A lysine at the end of a helix marks this site on an XRE family transcriptional regulator from Actinomycetes, and the starting antibody Fv surrounds its positive charge with acidic side chains. All structures and changes in binding described here come from computation, not experiment.

Target: MTEKVFLTSDLARAARAFTKVSAATIAKKAGVTREQVKEFERGRGNLSDDEKSRVRASLEFYGALFIPEDDLAGYGVRRRYTREKLMRLNDWEDEGGYS

Starting design: VH: QVQLVQSGAEVKKPGASVKVSCKASGYDITLFAVEWVRQAPRQGLEWMGEIFNTEDLTRLNQKFKDRVTMTRDTSTSTVYMELSSLRSEDTAVYYCARDSPFIPMDYWGQGTLVTVSS VL: DIVMTQTPLSLSVTPGQPASISCRSSQSLLREDGINDVYWYLHKPGQPPQLLIYEASNRFSGVPDRFSGSGSGTDFTLKISRVEAEDVGVYYCMQNLQFPYTFGGGTKVEIK

Predicted complex (target, then binder):
Amino acid sequence: MTEKVFLTSDLARAARAFTKVSAATIAKKAGVTREQVKEFERGRGNLSDDEKSRVRASLEFYGALFIPEDDLAGYGVRRRYTREKLMRLNDWEDEGGYS
Amino acid sequence: QVQLVQSGAEVKKPGASVKVSCKASGYDITLFAVEWVRQAPRQGLEWMGEIFNTEDLTRLNQKFKDRVTMTRDTSTSTVYMELSSLRSEDTAVYYCARDSPFIPMDYWGQGTLVTVSS
Amino acid sequence: DIVMTQTPLSLSVTPGQPASISCRSSQSLLREDGINDVYWYLHKPGQPPQLLIYEASNRFSGVPDRFSGSGSGTDFTLKISRVEAEDVGVYYCMQNLQFPYTFGGGTKVEIK
Repeated sequence: MTEKVFLTSDLARAARAFTKVSAATIAKKAGVTREQVKEFERGRGNLSDDEKSRVRASLEFYGALFIPEDDLAGYGVRRRYTREKLMRLNDWEDEGGYS
Repeated sequence: QVQLVQSGAEVKKPGASVKVSCKASGYDITLFAVEWVRQAPRQGLEWMGEIFNTEDLTRLNQKFKDRVTMTRDTSTSTVYMELSSLRSEDTAVYYCARDSPFIPMDYWGQGTLVTVSS
Repeated sequence: DIVMTQTPLSLSVTPGQPASISCRSSQSLLREDGINDVYWYLHKPGQPPQLLIYEASNRFSGVPDRFSGSGSGTDFTLKISRVEAEDVGVYYCMQNLQFPYTFGGGTKVEIK
């Protein structure tokens, strides 16, 4: 049985905000269209389970860290890089835009 | 220092499979993707596919999708590419390359020669 | 698939002289955010390929400033202002805009 990828519209919006990366950039790495990403973020698109997995992986690639639900809290997202790591990775200081 | 070290050269017969390893050091393997590229003798570079190191998801060149499997073992910081049903035209040097955010294929492994002959 | 066409196929250059390599794509490589998704690699004999230029015009870390990239849309150029012996090898352009990622056919640079 293939494990189902957990990604909701609001988690995707939050994750992309943390990455500061455009929907087009996320879509390219995920192998979907920019419109598919934007519509999913608005709560409207039809992403398949495979497409959700790819969008989630793309968001993680660009710096989101998804946190699974536990006994105390629901599913969440945080920045993958600490402030210290971000200072050491200054090559991404002028990352591509977001929209 | 970023370094990708690949397994050694292999000689295979047509119809066999080969599994090439790519061990990463000097960075957090869970933050980067790995690309696989090959070069046949006297030919250019050909992209085979990628594996996302955070989700074990793959994107494969359609030319190879039925014959290529990519996996990883995060405990050993190693990515694997397995090519099955080998043919003589699969004789090539196979490279792994790190795919960082915004900069694709920034660091490459040393290459693994796979020779397919009867 | 996006076809990447490089010219010339080979160059023989007197040391200290400039070199110019062209890469032409079958469709525009300009992203919606205005970035050209083109990369240049050098494959020296006996070494793995190494990245020289990313996003059409940015030099990668450690790449000498005699290397520069330019172009937009479908036409891209790699220039070496003064070719040195260590620059010998095969140069490749690559597009990262869509799958499958594709490389140009290569340009061999040799010293006269």

Numbering runs sequentially along each chain, not by an antibody scheme. The lysine, target Lys29, forms salt bridges with heavy-chain Glu35, Glu50 and Asp99. Its neighbour Lys28 pairs with light-chain Asp37, while target Phe61 and Tyr62 offer the heavy-chain loops an aromatic surface. Each variant is built on the best design so far, called the template.

Does heavy-chain E50R/F102Y make the antibody a weaker binder? Yes, it is predicted to be weaker, and the template stays. Glu50 pairs with target Lys29, and Phe102 rests against target Val21 and Tyr62. The variant cannot be placed reliably, so its contacts are unknown. An arginine facing the lysine would plausibly turn attraction into repulsion, though the swaps are not tested separately.

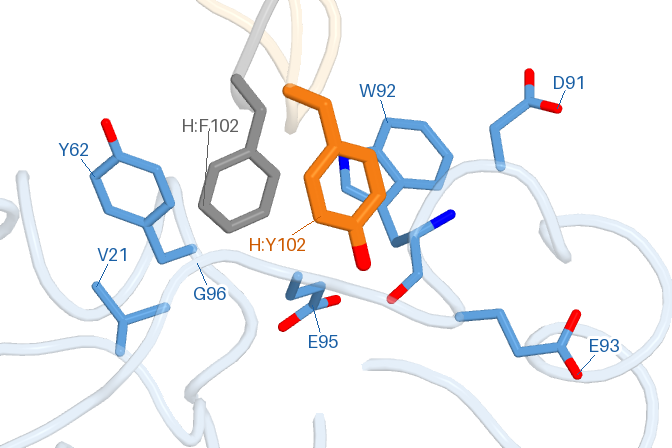
Heavy-chain F102Y is overlaid on the template's pose near target Val21 and Tyr62, with the old side chain gray, the new one orange and target residues blue. In every panel, a dashed line is a polar contact in that particular model; only those that persist from model to model count as bonds in the text.

What is the net effect of heavy-chain P101W with light-chain E32W? A predicted loss in binding, so neither is kept. Pro101 sits against target Phe61 and Tyr62, and Glu32 forms a salt bridge with target Arg34. No dependable arrangement emerges for the variant. Tryptophan may be too large for the proline's place, and it cannot replace the glutamate's charge.

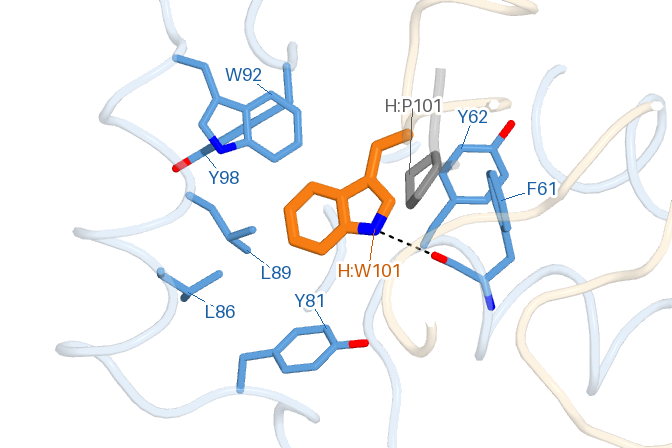
Heavy-chain P101W is shown with target Phe61, Tyr62 and Tyr81.

Does heavy-chain A33F/L57V/F102E strengthen or weaken the complex? It strengthens the modelled complex and becomes the template. Ala33 reaches only target Phe61, whereas Phe33 also lies against Lys29. Val57 keeps the leucine's contact with target Arg54 and adds Ser53 and Ala57. Glu102 gives up the phenylalanine's packing, and heavy-chain Phe52 leaves Lys29 as the antibody shifts. Better packing at 33 and 57 may outweigh those losses, but no swap can claim the gain alone.

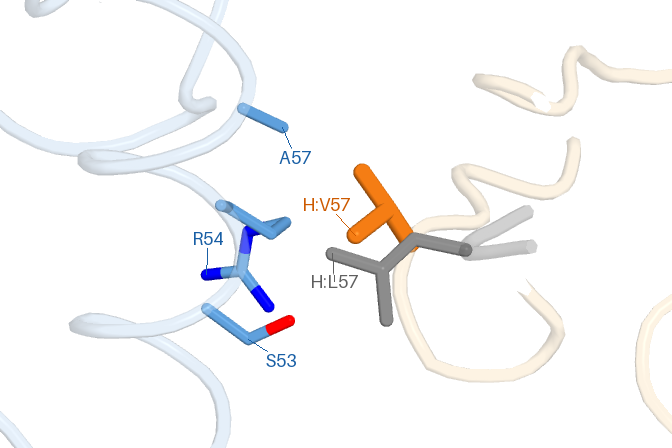
Heavy-chain L57V is shown with target Ser53, Arg54 and Ala57.

After heavy-chain L31D/F33L and light-chain R31I, does binding go down? No, it is predicted to stay about level, and the template stands. Heavy-chain Leu31 lies against target Arg80 and Tyr81; in a shifted pose, Asp31 keeps Tyr81 and forms salt bridges with Arg80 and Lys85. Leu33 retains the phenylalanine's partners, and light-chain Ile31 removes a positive charge near target Lys28. The new bridges bring no net benefit, perhaps because charged groups must shed water to pair.

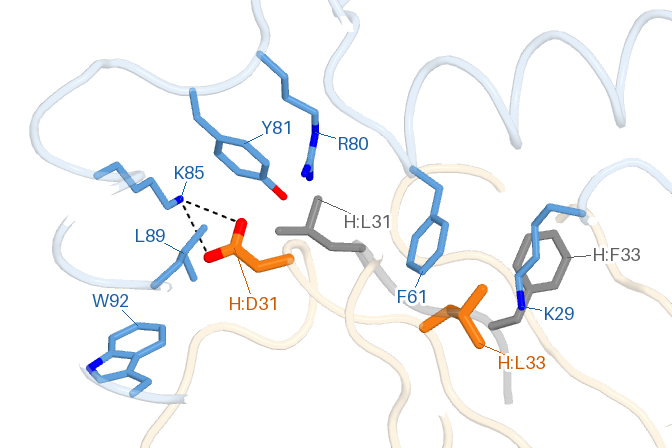
Heavy-chain L31D/F33L is shown with target Lys29, Phe61, Arg80, Tyr81 and Lys85.

Does heavy-chain G26Y/V57P with light-chain L97W make a weaker binder? Yes, a far weaker one by prediction, and it is dropped. In the template, Gly26 has no lasting contact, Leu97 grazes target Lys28, and Val57 fits against the helix bearing target Ser53, Arg54 and Ala57. The variant's placement is uncertain. Proline could distort its loop, but losing a flexible glycine or adding bulky rings could also matter.

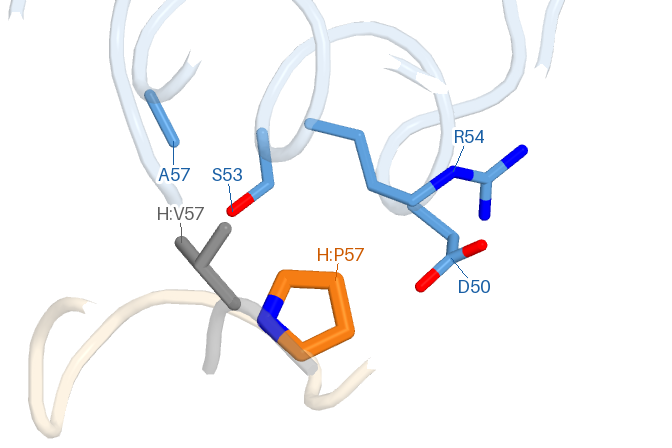
Heavy-chain V57P is shown with target Asp50, Ser53, Arg54 and Ala57.

What is the net effect when the template takes heavy-chain L31E/T54L? A large computed loss in binding, so the template is unchanged. Leu31 rests on target Arg80 and Tyr81, while Thr54 has no steady partner in this template. The variant yields no trustworthy pose. Lost leucine packing is a possible cause, but aspartate is tolerated there alongside other swaps, so negative charge alone is a poor explanation.

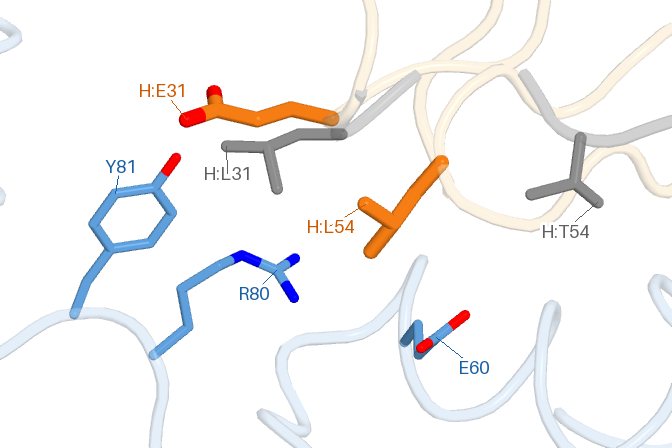
Heavy-chain L31E/T54L is overlaid on the template's pose beside target Glu60, Arg80 and Tyr81.

Does heavy-chain F33W/P101W with light-chain E32A strengthen or weaken the complex? It is predicted to weaken it greatly and is discarded. Phe33 and Pro101 both touch target Phe61, and Glu32 pairs with target Arg34. With no reliable structure for the variant, one can only infer that the tryptophans crowd a shared surface while alanine forfeits a salt bridge.

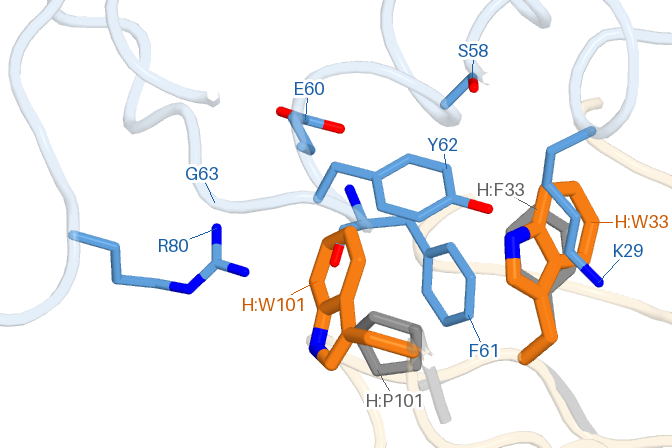
Heavy-chain F33W/P101W is overlaid on the template's pose beside target Lys29, Phe61 and Tyr62.

After heavy-chain T54L/E55S, does binding fall? No, predicted binding rises, and this is the new template. Neither old side chain holds a steady contact. With the antibody repositioned, Leu54 lies against target Glu60, and Ser55 brushes Ala57 and Glu60. Added packing and less negative charge near that glutamate may both help. Leu54 is evidently acceptable here, which casts suspicion on Glu31, or on the combination, in L31E/T54L.

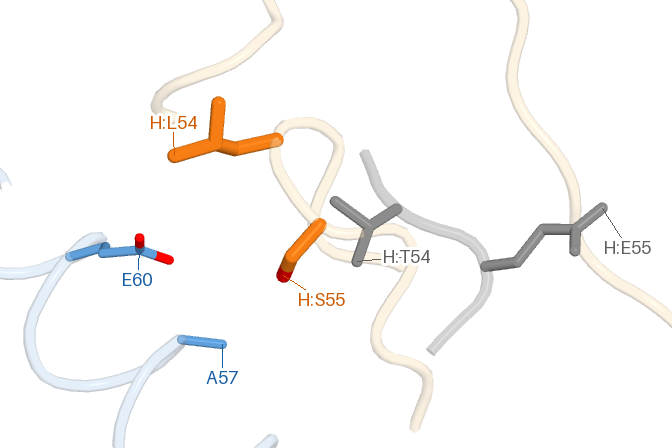
Heavy-chain T54L/E55S is shown with target Ala57 and Glu60, with the earlier antibody overlaid on the new pose.

Does light-chain R31F make the antibody a weaker binder? No, it is predicted to be stronger, and the swap joins the template. Arg31 holds a positive charge close to target Lys28, whereas Phe31 lies across target Ala24, Thr25 and Lys28. The pose moves, costing the backbone hydrogen bond between light-chain Asn96 and Lys28. This lone swap probably works by replacing repulsion with a ring suited to the helix surface and the lysine's hydrocarbon stem.

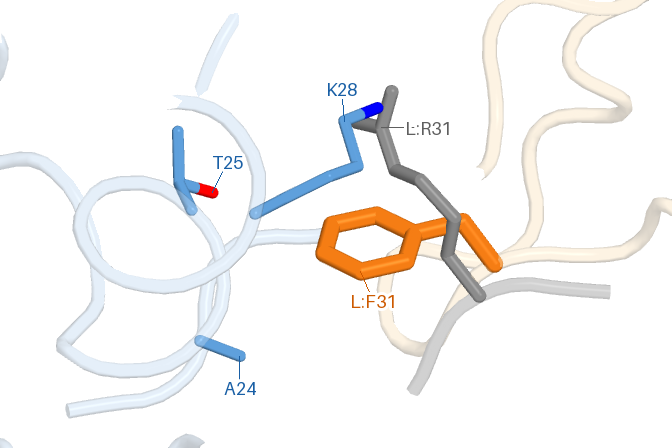
Light-chain R31F is shown with target Ala24, Thr25 and Lys28.

What does heavy-chain F52L do to binding overall? It gives a predicted loss, so phenylalanine stays. Phe52 spans target Ala57, Glu60 and Phe61, but Leu52, in a shifted pose, reaches only Ala57. Being hydrophobic seems insufficient here, and the broad ring is probably needed to cover neighbouring turns of the helix.

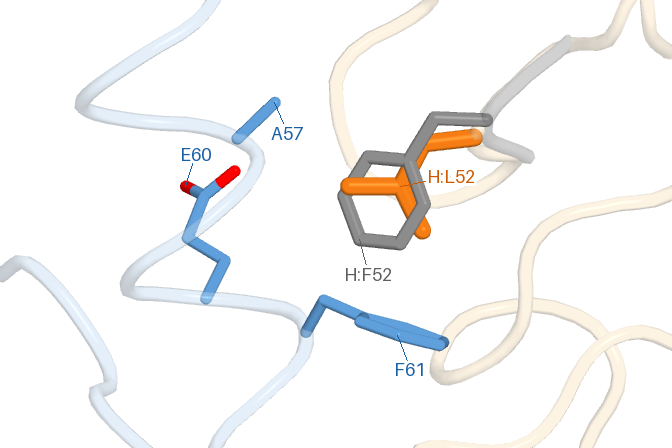
Heavy-chain F52L is shown with target Ala57, Glu60 and Phe61.

Does heavy-chain R59S/E102K strengthen or weaken the complex? Neither to any clear extent in the prediction, so the template remains. Arg59 hydrogen-bonds to the backbone of target Ala30 and leans on the like-charged Arg54, which Ser59 only skims. Losing the bond and relieving the repulsion may cancel. Glu102 touches target Leu89 in this template, while Lys102 just reaches Glu93, suggesting that charge matters little at 102.

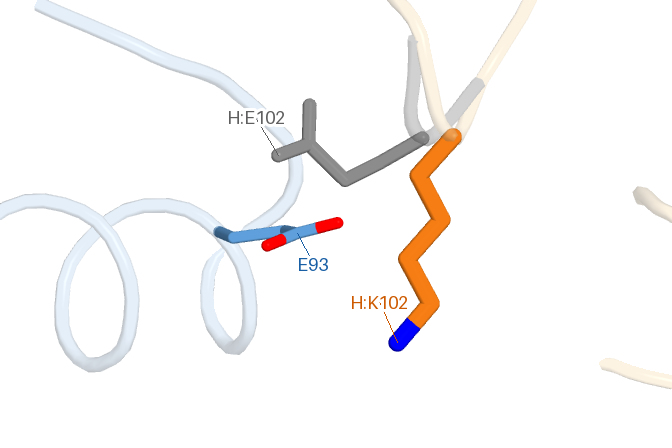
Heavy-chain E102K is shown with target Glu93, with the earlier antibody overlaid on the new pose.

After heavy-chain F33A/F52L, does binding go down? Yes, computed binding drops, and both rings are retained. Ala33 still meets target Phe61 but loses Lys29, and Leu52 again reaches only target Ala57. The antibody shifts, gaining contacts with target Arg80 but losing the hydrogen bond from light-chain Tyr101 to Lys29. Since F52L is unfavorable by itself, the separate cost of F33A is unclear.

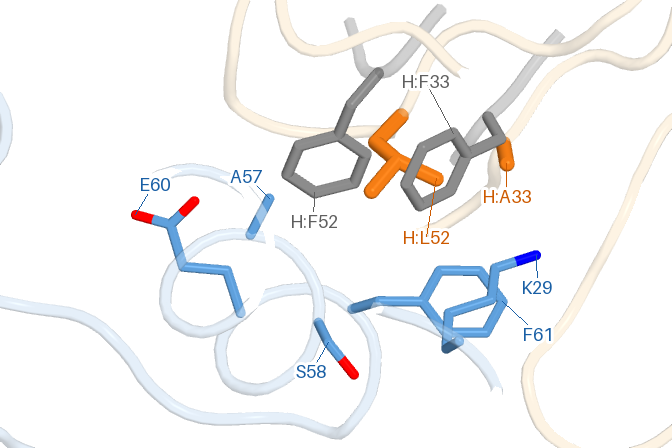
Heavy-chain F33A/F52L is shown with target Lys29, Ala57, Glu60 and Phe61.

Does heavy-chain F33Q/P101Y with light-chain F99T make a weaker binder? Yes, it is expected to be much weaker and is set aside. Gln33 keeps target Phe61 and hydrogen-bonds to Lys29, but Tyr101 holds only Tyr62 of the proline's aromatic partners, and Thr99 loses the phenylalanine's contact with target Gly31. In the altered pose, heavy-chain Glu35 no longer pairs with Lys29. The new hydrogen bond seems poor compensation for that bridge and the lost packing.

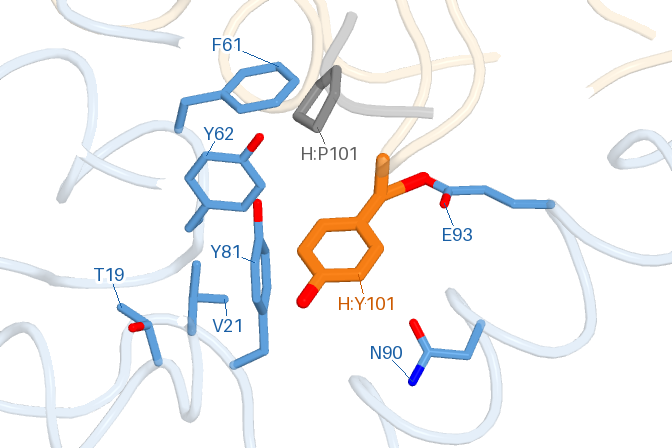
Heavy-chain P101Y is shown with target Val21, Phe61 and Tyr62.

What is the net effect of heavy-chain T58D with light-chain D37Y? A large predicted loss, and neither is carried forward. Thr58 grazes target Arg54, and Asp58 finds no steady partner. Tyr37 lies against target Lys28 but cannot supply the aspartate's salt bridge. Although light-chain Asn96 gains hydrogen bonds to Lys28 as the antibody moves, heavy-chain Glu35 parts from target Lys29. Poorer charge pairing at both lysines is a likely cause.

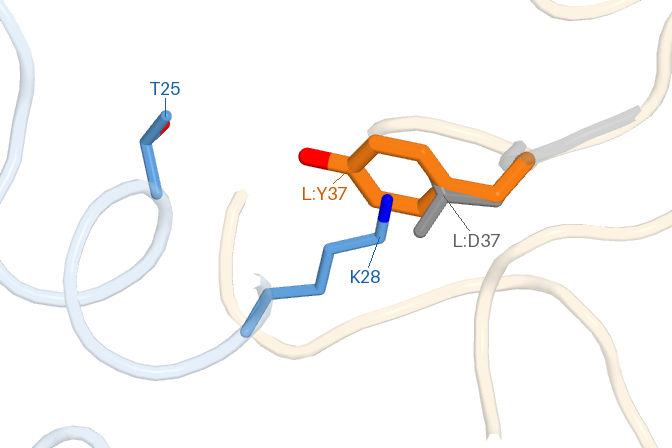
Light-chain D37Y is shown with target Thr25 and Lys28, with the earlier antibody overlaid on the new pose.

Does heavy-chain R59T with light-chain D33E strengthen or weaken the complex? It strengthens the predicted complex and becomes the template. Thr59 gives up the arginine's hydrogen bond to target Ala30 and only brushes Arg54, removing a like charge. Asp33 grazes target Gly97, while Glu33 has no lasting contact. Light-chain Glu32 meanwhile trades its bridge with target Arg34 for a hydrogen bond to Ser22. Reduced repulsion may help, but R59S/E102K removes the same charge without a gain, so the contacts do not fully explain this result.

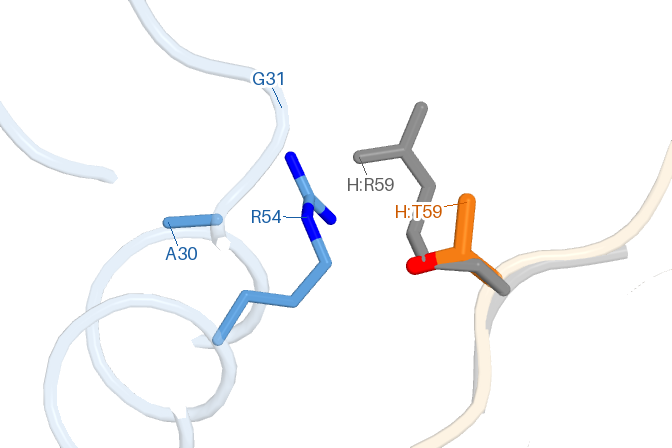
Heavy-chain R59T is shown with target Ala30, Gly31 and Arg54.

After heavy-chain E102Y and light-chain N96Q, does binding decline? No, it is computed to stay about level, and the template is kept. Glu102 now has no steady partner, whereas Tyr102 rests on target Tyr62. Gln96, like the asparagine, only grazes target Lys28. The added aromatic contact appears to be worth little, consistent with a tolerant position 102.

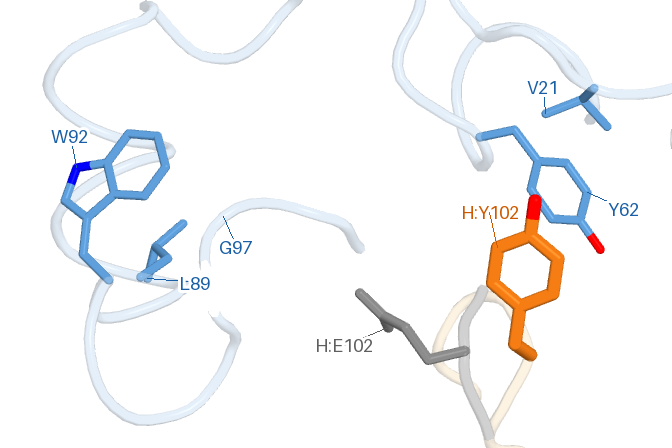
Heavy-chain E102Y is shown with target Val21, Tyr62 and Leu89.

The best design overall carries heavy-chain A33F/T54L/E55S/L57V/R59T/F102E and light-chain R31F/D33E, and it is predicted to bind far better than the starting antibody.

Final design: VH: QVQLVQSGAEVKKPGASVKVSCKASGYDITLFFVEWVRQAPRQGLEWMGEIFNLSDVTTLNQKFKDRVTMTRDTSTSTVYMELSSLRSEDTAVYYCARDSPEIPMDYWGQGTLVTVSS VL: DIVMTQTPLSLSVTPGQPASISCRSSQSLLFEEGINDVYWYLHKPGQPPQLLIYEASNRFSGVPDRFSGSGSGTDFTLKISRVEAEDVGVYYCMQNLQFPYTFGGGTKVEIK

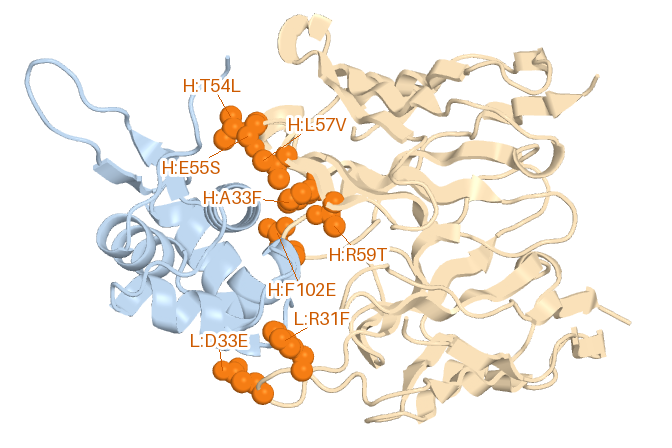
The whole final complex is shown with the target pale blue, the antibody pale orange and the side chains that differ from the start as orange spheres.

The predictions favor a binder that meets the target's lysines with acids at their tips and rings alongside. Target Lys29 takes heavy-chain Glu35, Glu50 and Asp99, a hydrogen bond from light-chain Tyr101, and packing from heavy-chain Phe33 and light-chain Phe99. Target Lys28 takes light-chain Asp37 and Phe31.

Along the helix from target Ser53 to Tyr62, they favor nonpolar heavy-chain side chains of fitting size: phenylalanine at 33 and 52, leucine at 54, valine at 57 and compact proline at 101. Heavy-chain Leu31 covers target Arg80 and Tyr81 nearby. The rings at light-chain 31 and heavy-chain 52 have the clearest support, since each is tested alone, while heavy-chain 102 appears to accept varied chemistry.

The predictions argue against positive charge beside the lysines, removal of their acidic partners, and a smaller side chain at heavy-chain 52. Large aromatics at heavy-chain 101, proline at heavy-chain 57 and glutamate at heavy-chain 31 also look best avoided, though that evidence comes only from combined swaps.